The target is a response regulatory domain-containing protein from a Gemmatimonadota bacterium, possibly just one domain of the full protein. Its binding site spans helices, a strand and nearby loops, mixing hydrophobic side chains with many charged ones.

Target sequence: MLIVMPEQWRRALLRAALREVGYDAIGARGIAEAQLIRAVVPDRGTVRVIIVDQAALGTGGLSRFAALRERHENPRTILLARATVDAPKGPWDRVLRRPVSIEQIVAAVRSLVPLPQRARAPID

The starting design is a 77-residue minibinder: MSEEEEFDEEKARRLVRYLKPFYLDDLSDDIRSYKEDYKKFRRSGKPSKRLKRLFNKLRKALIEKDEEDFERYRRRR

All structures and binding changes here come from computation, and none is measured at the bench. Each mutant of the binder is built on the best design so far, called the reference, and compared with it.

Problem: What does Y23Q do in the loop after the binder's first helix?

Solution: Predicted affinity increases, and the mutant becomes the reference. Tyrosine rests against target R19, whereas glutamine sits against target A16 and hydrogen-bonds to its backbone. That bond plausibly helps anchor the loop.

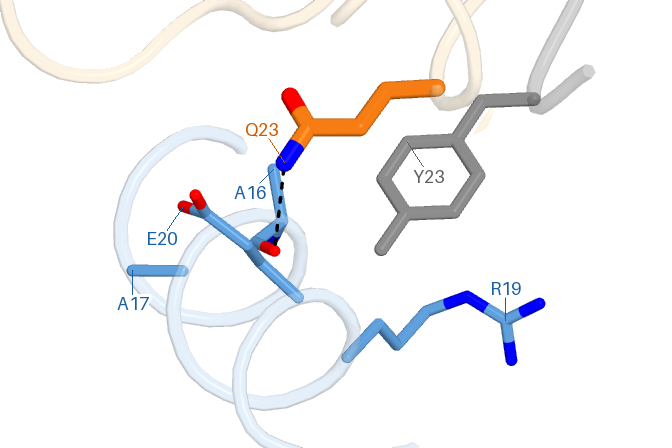
Y23Q, with the old side chain in gray, the new one in orange, and target A16, A17, R19 and E20 in blue. Each close-up shows one of several predicted models, with close polar atoms joined by dashes; the description keeps to bonds found in a majority of the models.

Problem: How does D66S, in the third helix, fare?

Solution: Predicted binding is far weaker, so the reference stands. Aspartate lies against target R11, A12 and R15 and forms a salt bridge with R11. With serine, the binder cannot be placed reliably, which suggests that this version of the interface depends on the acidic side chain.

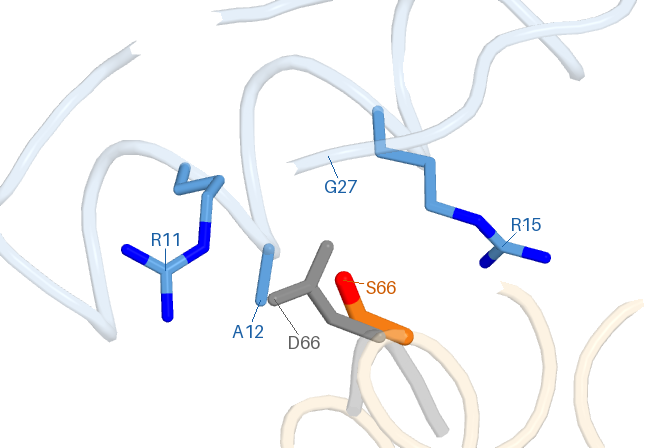
D66S with target R11, A12, R15 and G27.

Problem: What about S2V, near the binder's N-terminus?

Solution: It is predicted to be helpful and is kept. Serine has no consistent partner, and valine only grazes target Q8, too little contact to explain the gain.

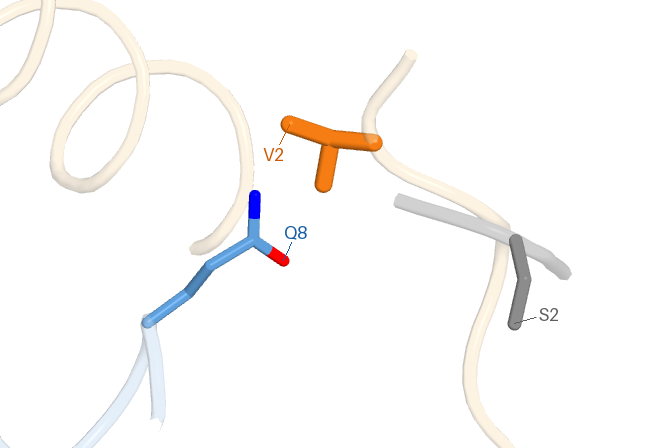
S2V near target Q8, with the old binder overlaid on the new pose.

Problem: What happens with R59Y in the third helix?

Solution: Predicted affinity decreases sharply, and arginine stays. Both side chains lie against target W9, so the contacts do not explain the drop. A rigid ring may fit there less well than arginine's flexible chain.

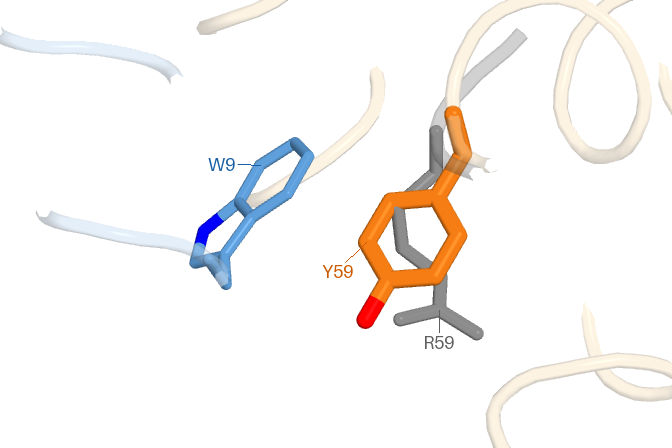
R59Y beside target W9.

Problem: How does R74V, late in the third helix, affect binding?

Solution: Predicted binding is reduced, and the mutant is set aside. Valine keeps arginine's contact with target L36, but binder R75 loses its backbone hydrogen bond to that residue. Valine is a poor helix former and may shift the local backbone, at a cost that a salt bridge gained between binder K20 and target E20 apparently cannot cover.

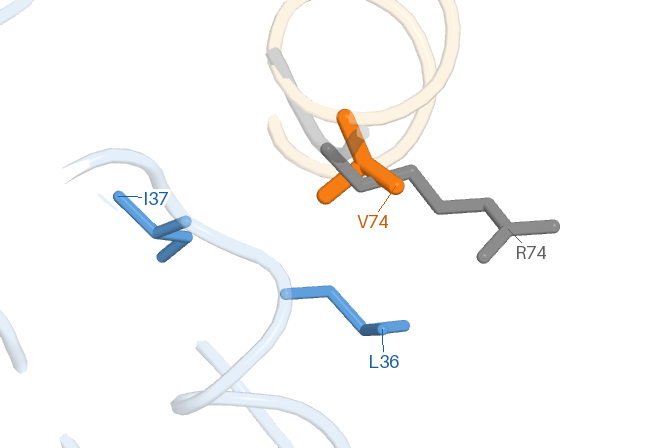
R74V with target L36 and I37.

Problem: What comes of K11R/Y18F in the first helix?

Solution: The pair is predicted to be harmful and is dropped. Binder position 11 touches target W9 either way. Phenylalanine stays against target L13, I102 and E103, but loses tyrosine's contact with A17 and its hydrogen bond to E103. The missing hydroxyl is a reasonable suspect, though neither substitution is tested alone.

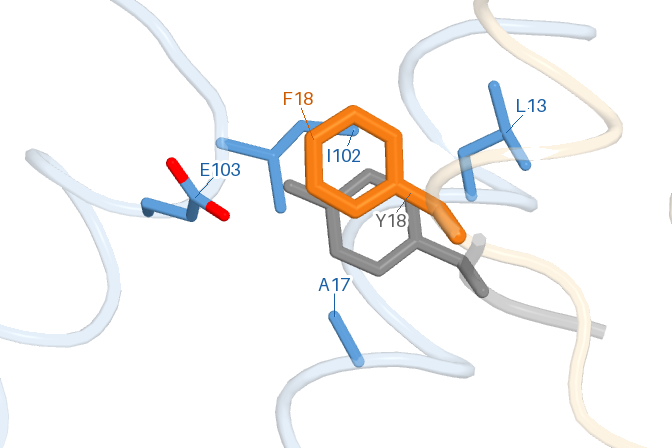
Y18F among target L13, A17, I102 and E103.

Problem: What does R77Q do at the binder's C-terminus?

Solution: Predicted binding is stronger, giving a new reference. Neither side chain touches the target consistently in this comparison, so the contacts offer no explanation.

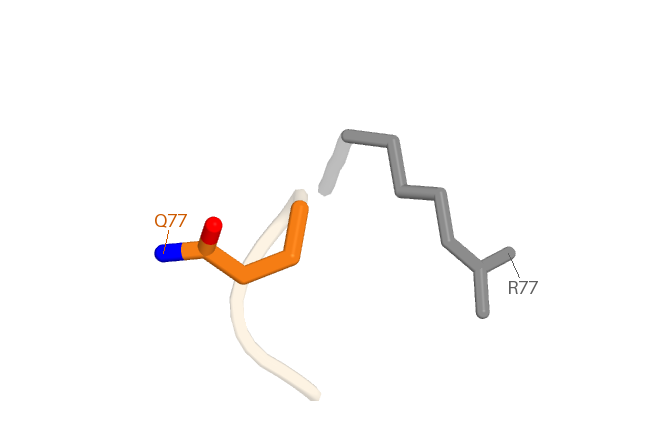
R77Q, with no target residue close enough to draw.

Problem: How does Y73L, in the third helix, compare?

Solution: Predicted affinity decreases, and the reference is retained. Tyrosine reaches target I26, I37, V41 and R44, and leucine keeps all but I37. In this setting, the smaller side chain seems to cover the largely hydrophobic patch less fully.

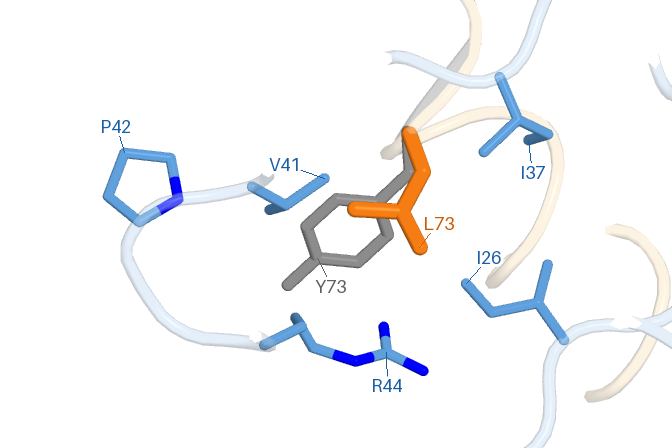
Y73L with target I26, I37, V41, P42 and R44.

Problem: What follows from E5I in the binder's N-terminal loop?

Solution: Predicted binding is weaker, so glutamate stays. Neither residue has a lasting contact with the target, leaving the cause unclear.

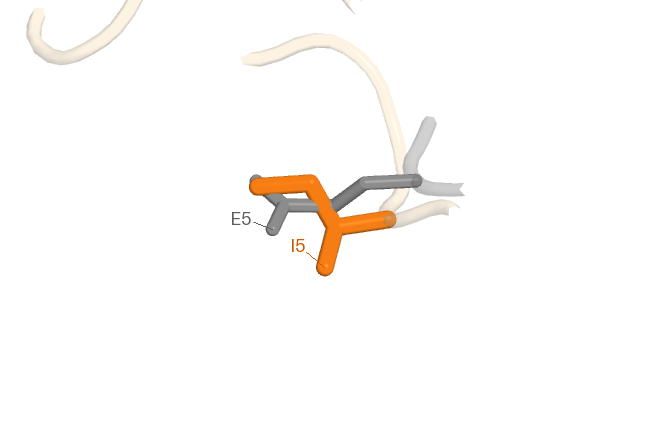
E5I, with no target residue within drawing range.

Problem: What is the effect of R14K/E67R, in the first and third helices?

Solution: Predicted binding is improved, and both substitutions carry forward. Lysine preserves the contact with target L13. At binder position 67, glutamate hydrogen-bonds to target Q8 and forms salt bridges with target R11 and R29, while arginine lies along R29 and pairs with target E33.

The new salt bridge may help, although it puts a positive charge near both target arginines, and binder D69 now approaches the like-charged target D24. Credit belongs to the two substitutions together.

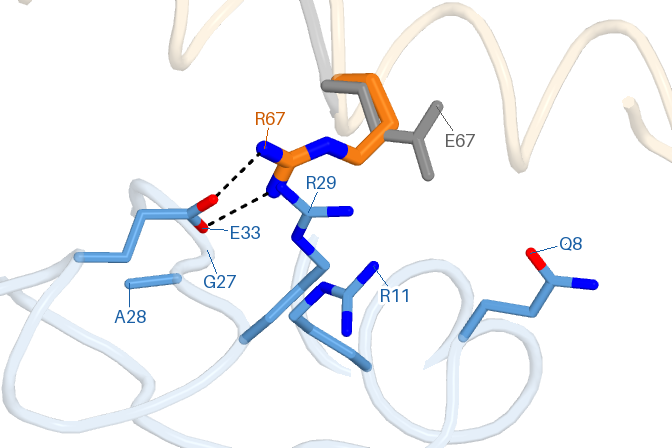
E67R with target Q8, R11, R29 and E33.

Problem: What does R59F do in the third helix?

Solution: Predicted binding is greatly reduced, and the mutant is discarded. Phenylalanine keeps the contact with target W9 and adds L13, but binder L15 loses target W9 and binder F70 loses target A28. Taken with R59Y, this suggests that an aromatic ring cannot replace arginine's flexibility or charge here.

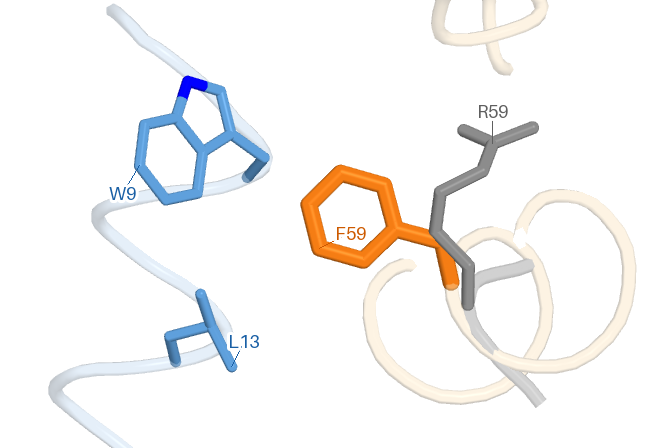
R59F beside target W9 and L13.

Problem: How does K11T, in the first helix, turn out?

Solution: It is predicted to be harmful, so lysine remains. Threonine touches target L13 as well as lysine's partner W9, but its neighbors rearrange. Binder K14 leaves target L13 for a salt bridge with target E103, which loses its bridge to binder R17 and gains an acidic neighbor in binder E10. Binder L15 also loses target W9. These shifts may outweigh the added contact.

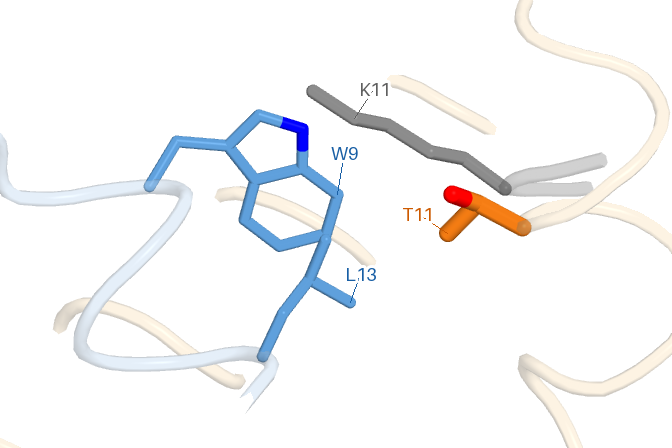
K11T with target W9 and L13, the old binder superimposed on the new pose.

Problem: What happens with D69E/R76E, both in the third helix?

Solution: Predicted affinity decreases, and neither is kept. Glutamate at binder position 69 still touches target R15 but lacks aspartate's salt bridges to target R15 and R44. R76E removes a salt bridge to target D43, and binder D66 loses contact with target R15. Lost charge pairing is a likely cause, though the blame cannot be divided.

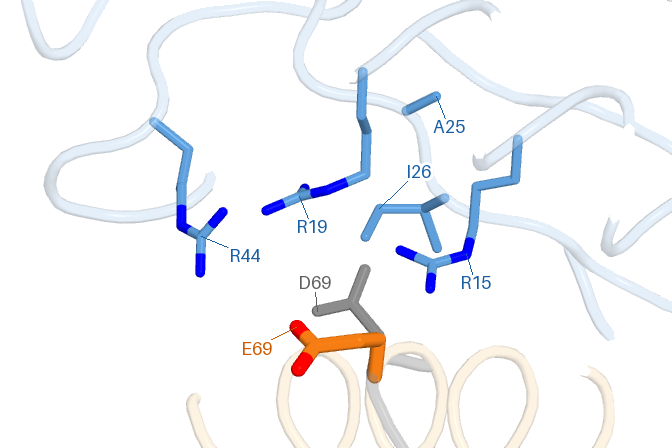
D69E with target R15, R19, A25, I26 and R44.

Problem: What about P21I, in the loop after the first helix?

Solution: Predicted binding is much weaker, and proline stays. Proline has no regular target contact, while isoleucine reaches target A16 and E20. However, binder F22 loses target E20, and binder Q23 loses both its packing and its hydrogen bond with target A16. Proline's rigidity probably holds these neighbors in place.

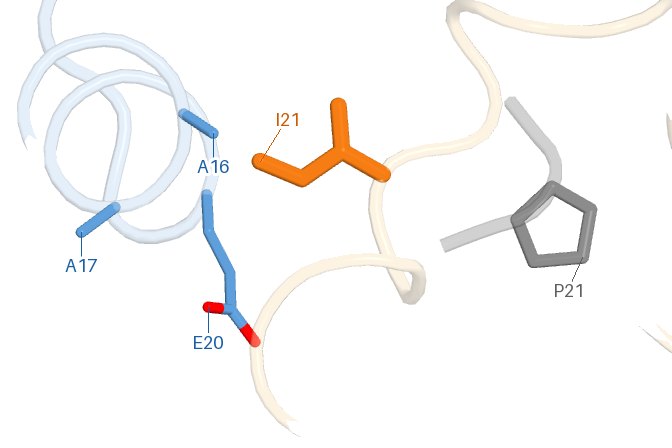
P21I with target A16, A17 and E20, the old binder overlaid on the new pose.

Problem: What do D66S/Y73L do together in the third helix?

Solution: Predicted affinity increases, making this mutant the reference. Serine touches only target A12, giving up aspartate's contact with target R15 and salt bridge to target R11. Leucine loses target R44 but holds I26, V41 and, this time, I37. Elsewhere, binder Q23 gains a hydrogen bond to target R19, and binder Q77 loses target V41.

Each substitution alone is predicted to be harmful in an earlier reference. The reversal could come from combining them or from intervening changes such as the nearby E67R, and these mutants cannot tell which.

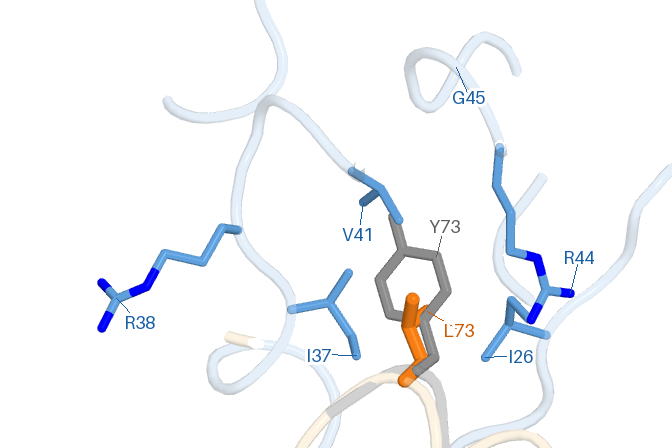
Y73L with target I26, I37, R38, V41 and R44.

Problem: How does K14Q, in the first helix, affect the design?

Solution: Predicted binding is essentially unchanged, and the reference keeps lysine. Both residues rest on target L13, and glutamine adds a hydrogen bond to target W9 with no evident benefit. The shared packing may matter more than the polar tip.

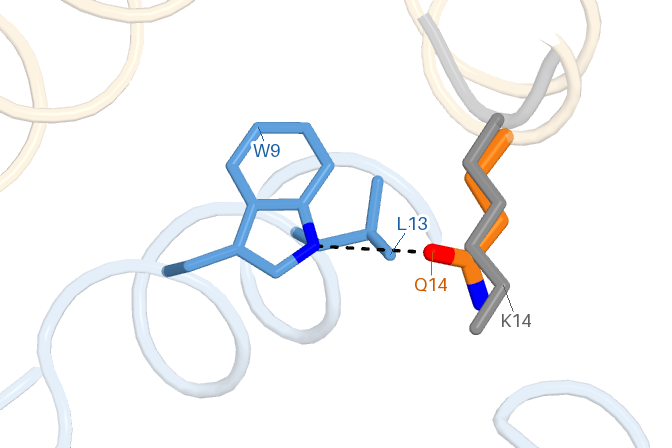
K14Q beside target W9 and L13.

Problem: What results from D69N in the third helix?

Solution: It is predicted to be very harmful and is rejected. Aspartate forms salt bridges with target R15 and R44, whereas asparagine, similar in size but neutral, makes no stable contact. Binder Q23 also loses its bond to target R19, and binder L73 loses target I37. The negative charge appears to help seat the wider interface.

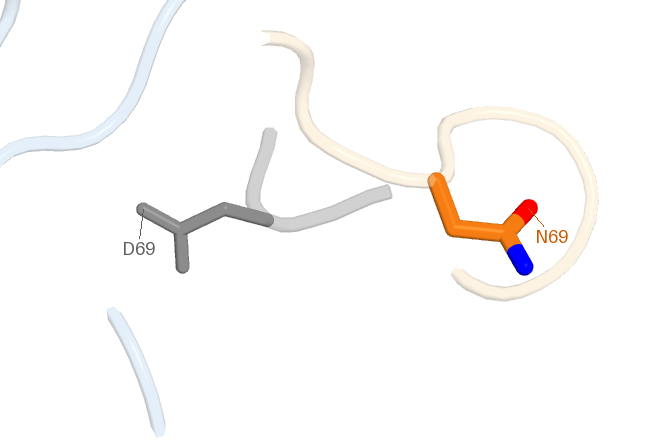
D69N, with the old binder overlaid on the new pose and no target residue near enough to draw.

Problem: What does L62E do in the third helix?

Solution: Predicted affinity decreases steeply, so leucine stays. Leucine covers target A12, L13 and A16, and with glutamate no dependable bound arrangement emerges. Burying a charge against this nonpolar surface is probably too costly.

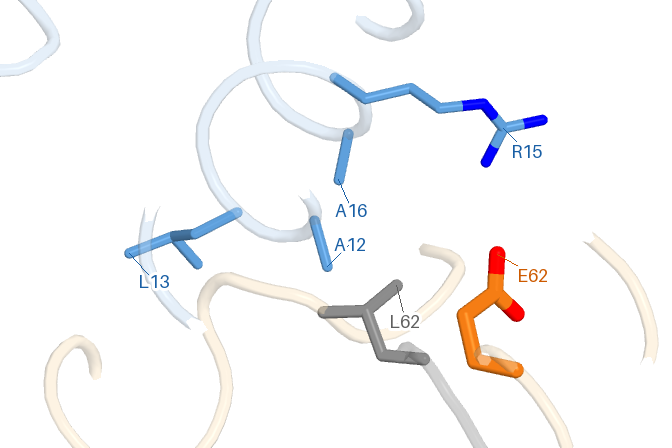
L62E with target A12, L13, R15 and A16, the mutant overlaid on the earlier design's pose.

The best design overall carries S2V/R14K/Y23Q/D66S/E67R/Y73L/R77Q. Its interface is confidently modelled, and its predicted binding is far stronger than that of the starting design.

Final sequence: MVEEEEFDEEKARKLVRYLKPFQLDDLSDDIRSYKEDYKKFRRSGKPSKRLKRLFNKLRKALIEKSREDFERLRRRQ

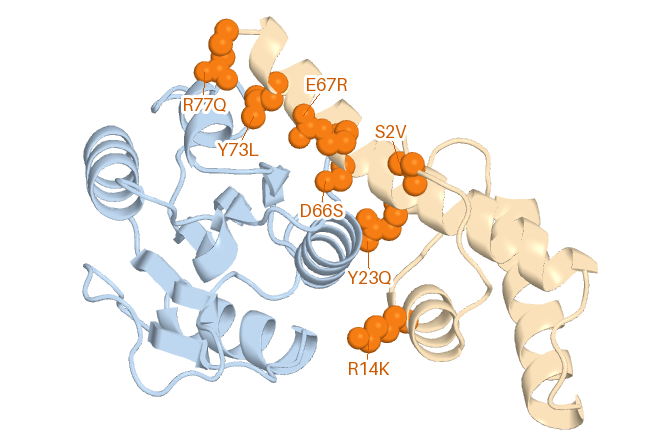
The final complex, with the target in pale blue, the binder in pale orange, and side chains that differ from the start as orange spheres.

For this target, the predictions favor hydrophobic cover in two places. Binder L62 and I63 sit on the target helix bearing W9, A12, L13 and A16, and binder F70 and L73 sit on the patch around target I26 and I37. Beside target W9, the long, positive side chains of binder K11 and R59 are preferred over the replacements tried.

Around that packing, the predictions favor precisely placed polar groups: aspartate at binder position 69 for target R15 and R44, and glutamine at 23 for the backbone of target A16, apparently supported by proline at 21. Binder Y18, R67 and R76 pair with target E103, E33 and D43, respectively, though their evidence comes only from double mutants. Serine at 66 and leucine at 73 are favored only together, in the later design.

The changes to avoid in the binder, by these predictions, are a negative charge at 62, an aromatic ring at 59, a neutral side chain at 69, isoleucine at 21 and valine at 74. A new contact is best judged alongside what its neighbors lose.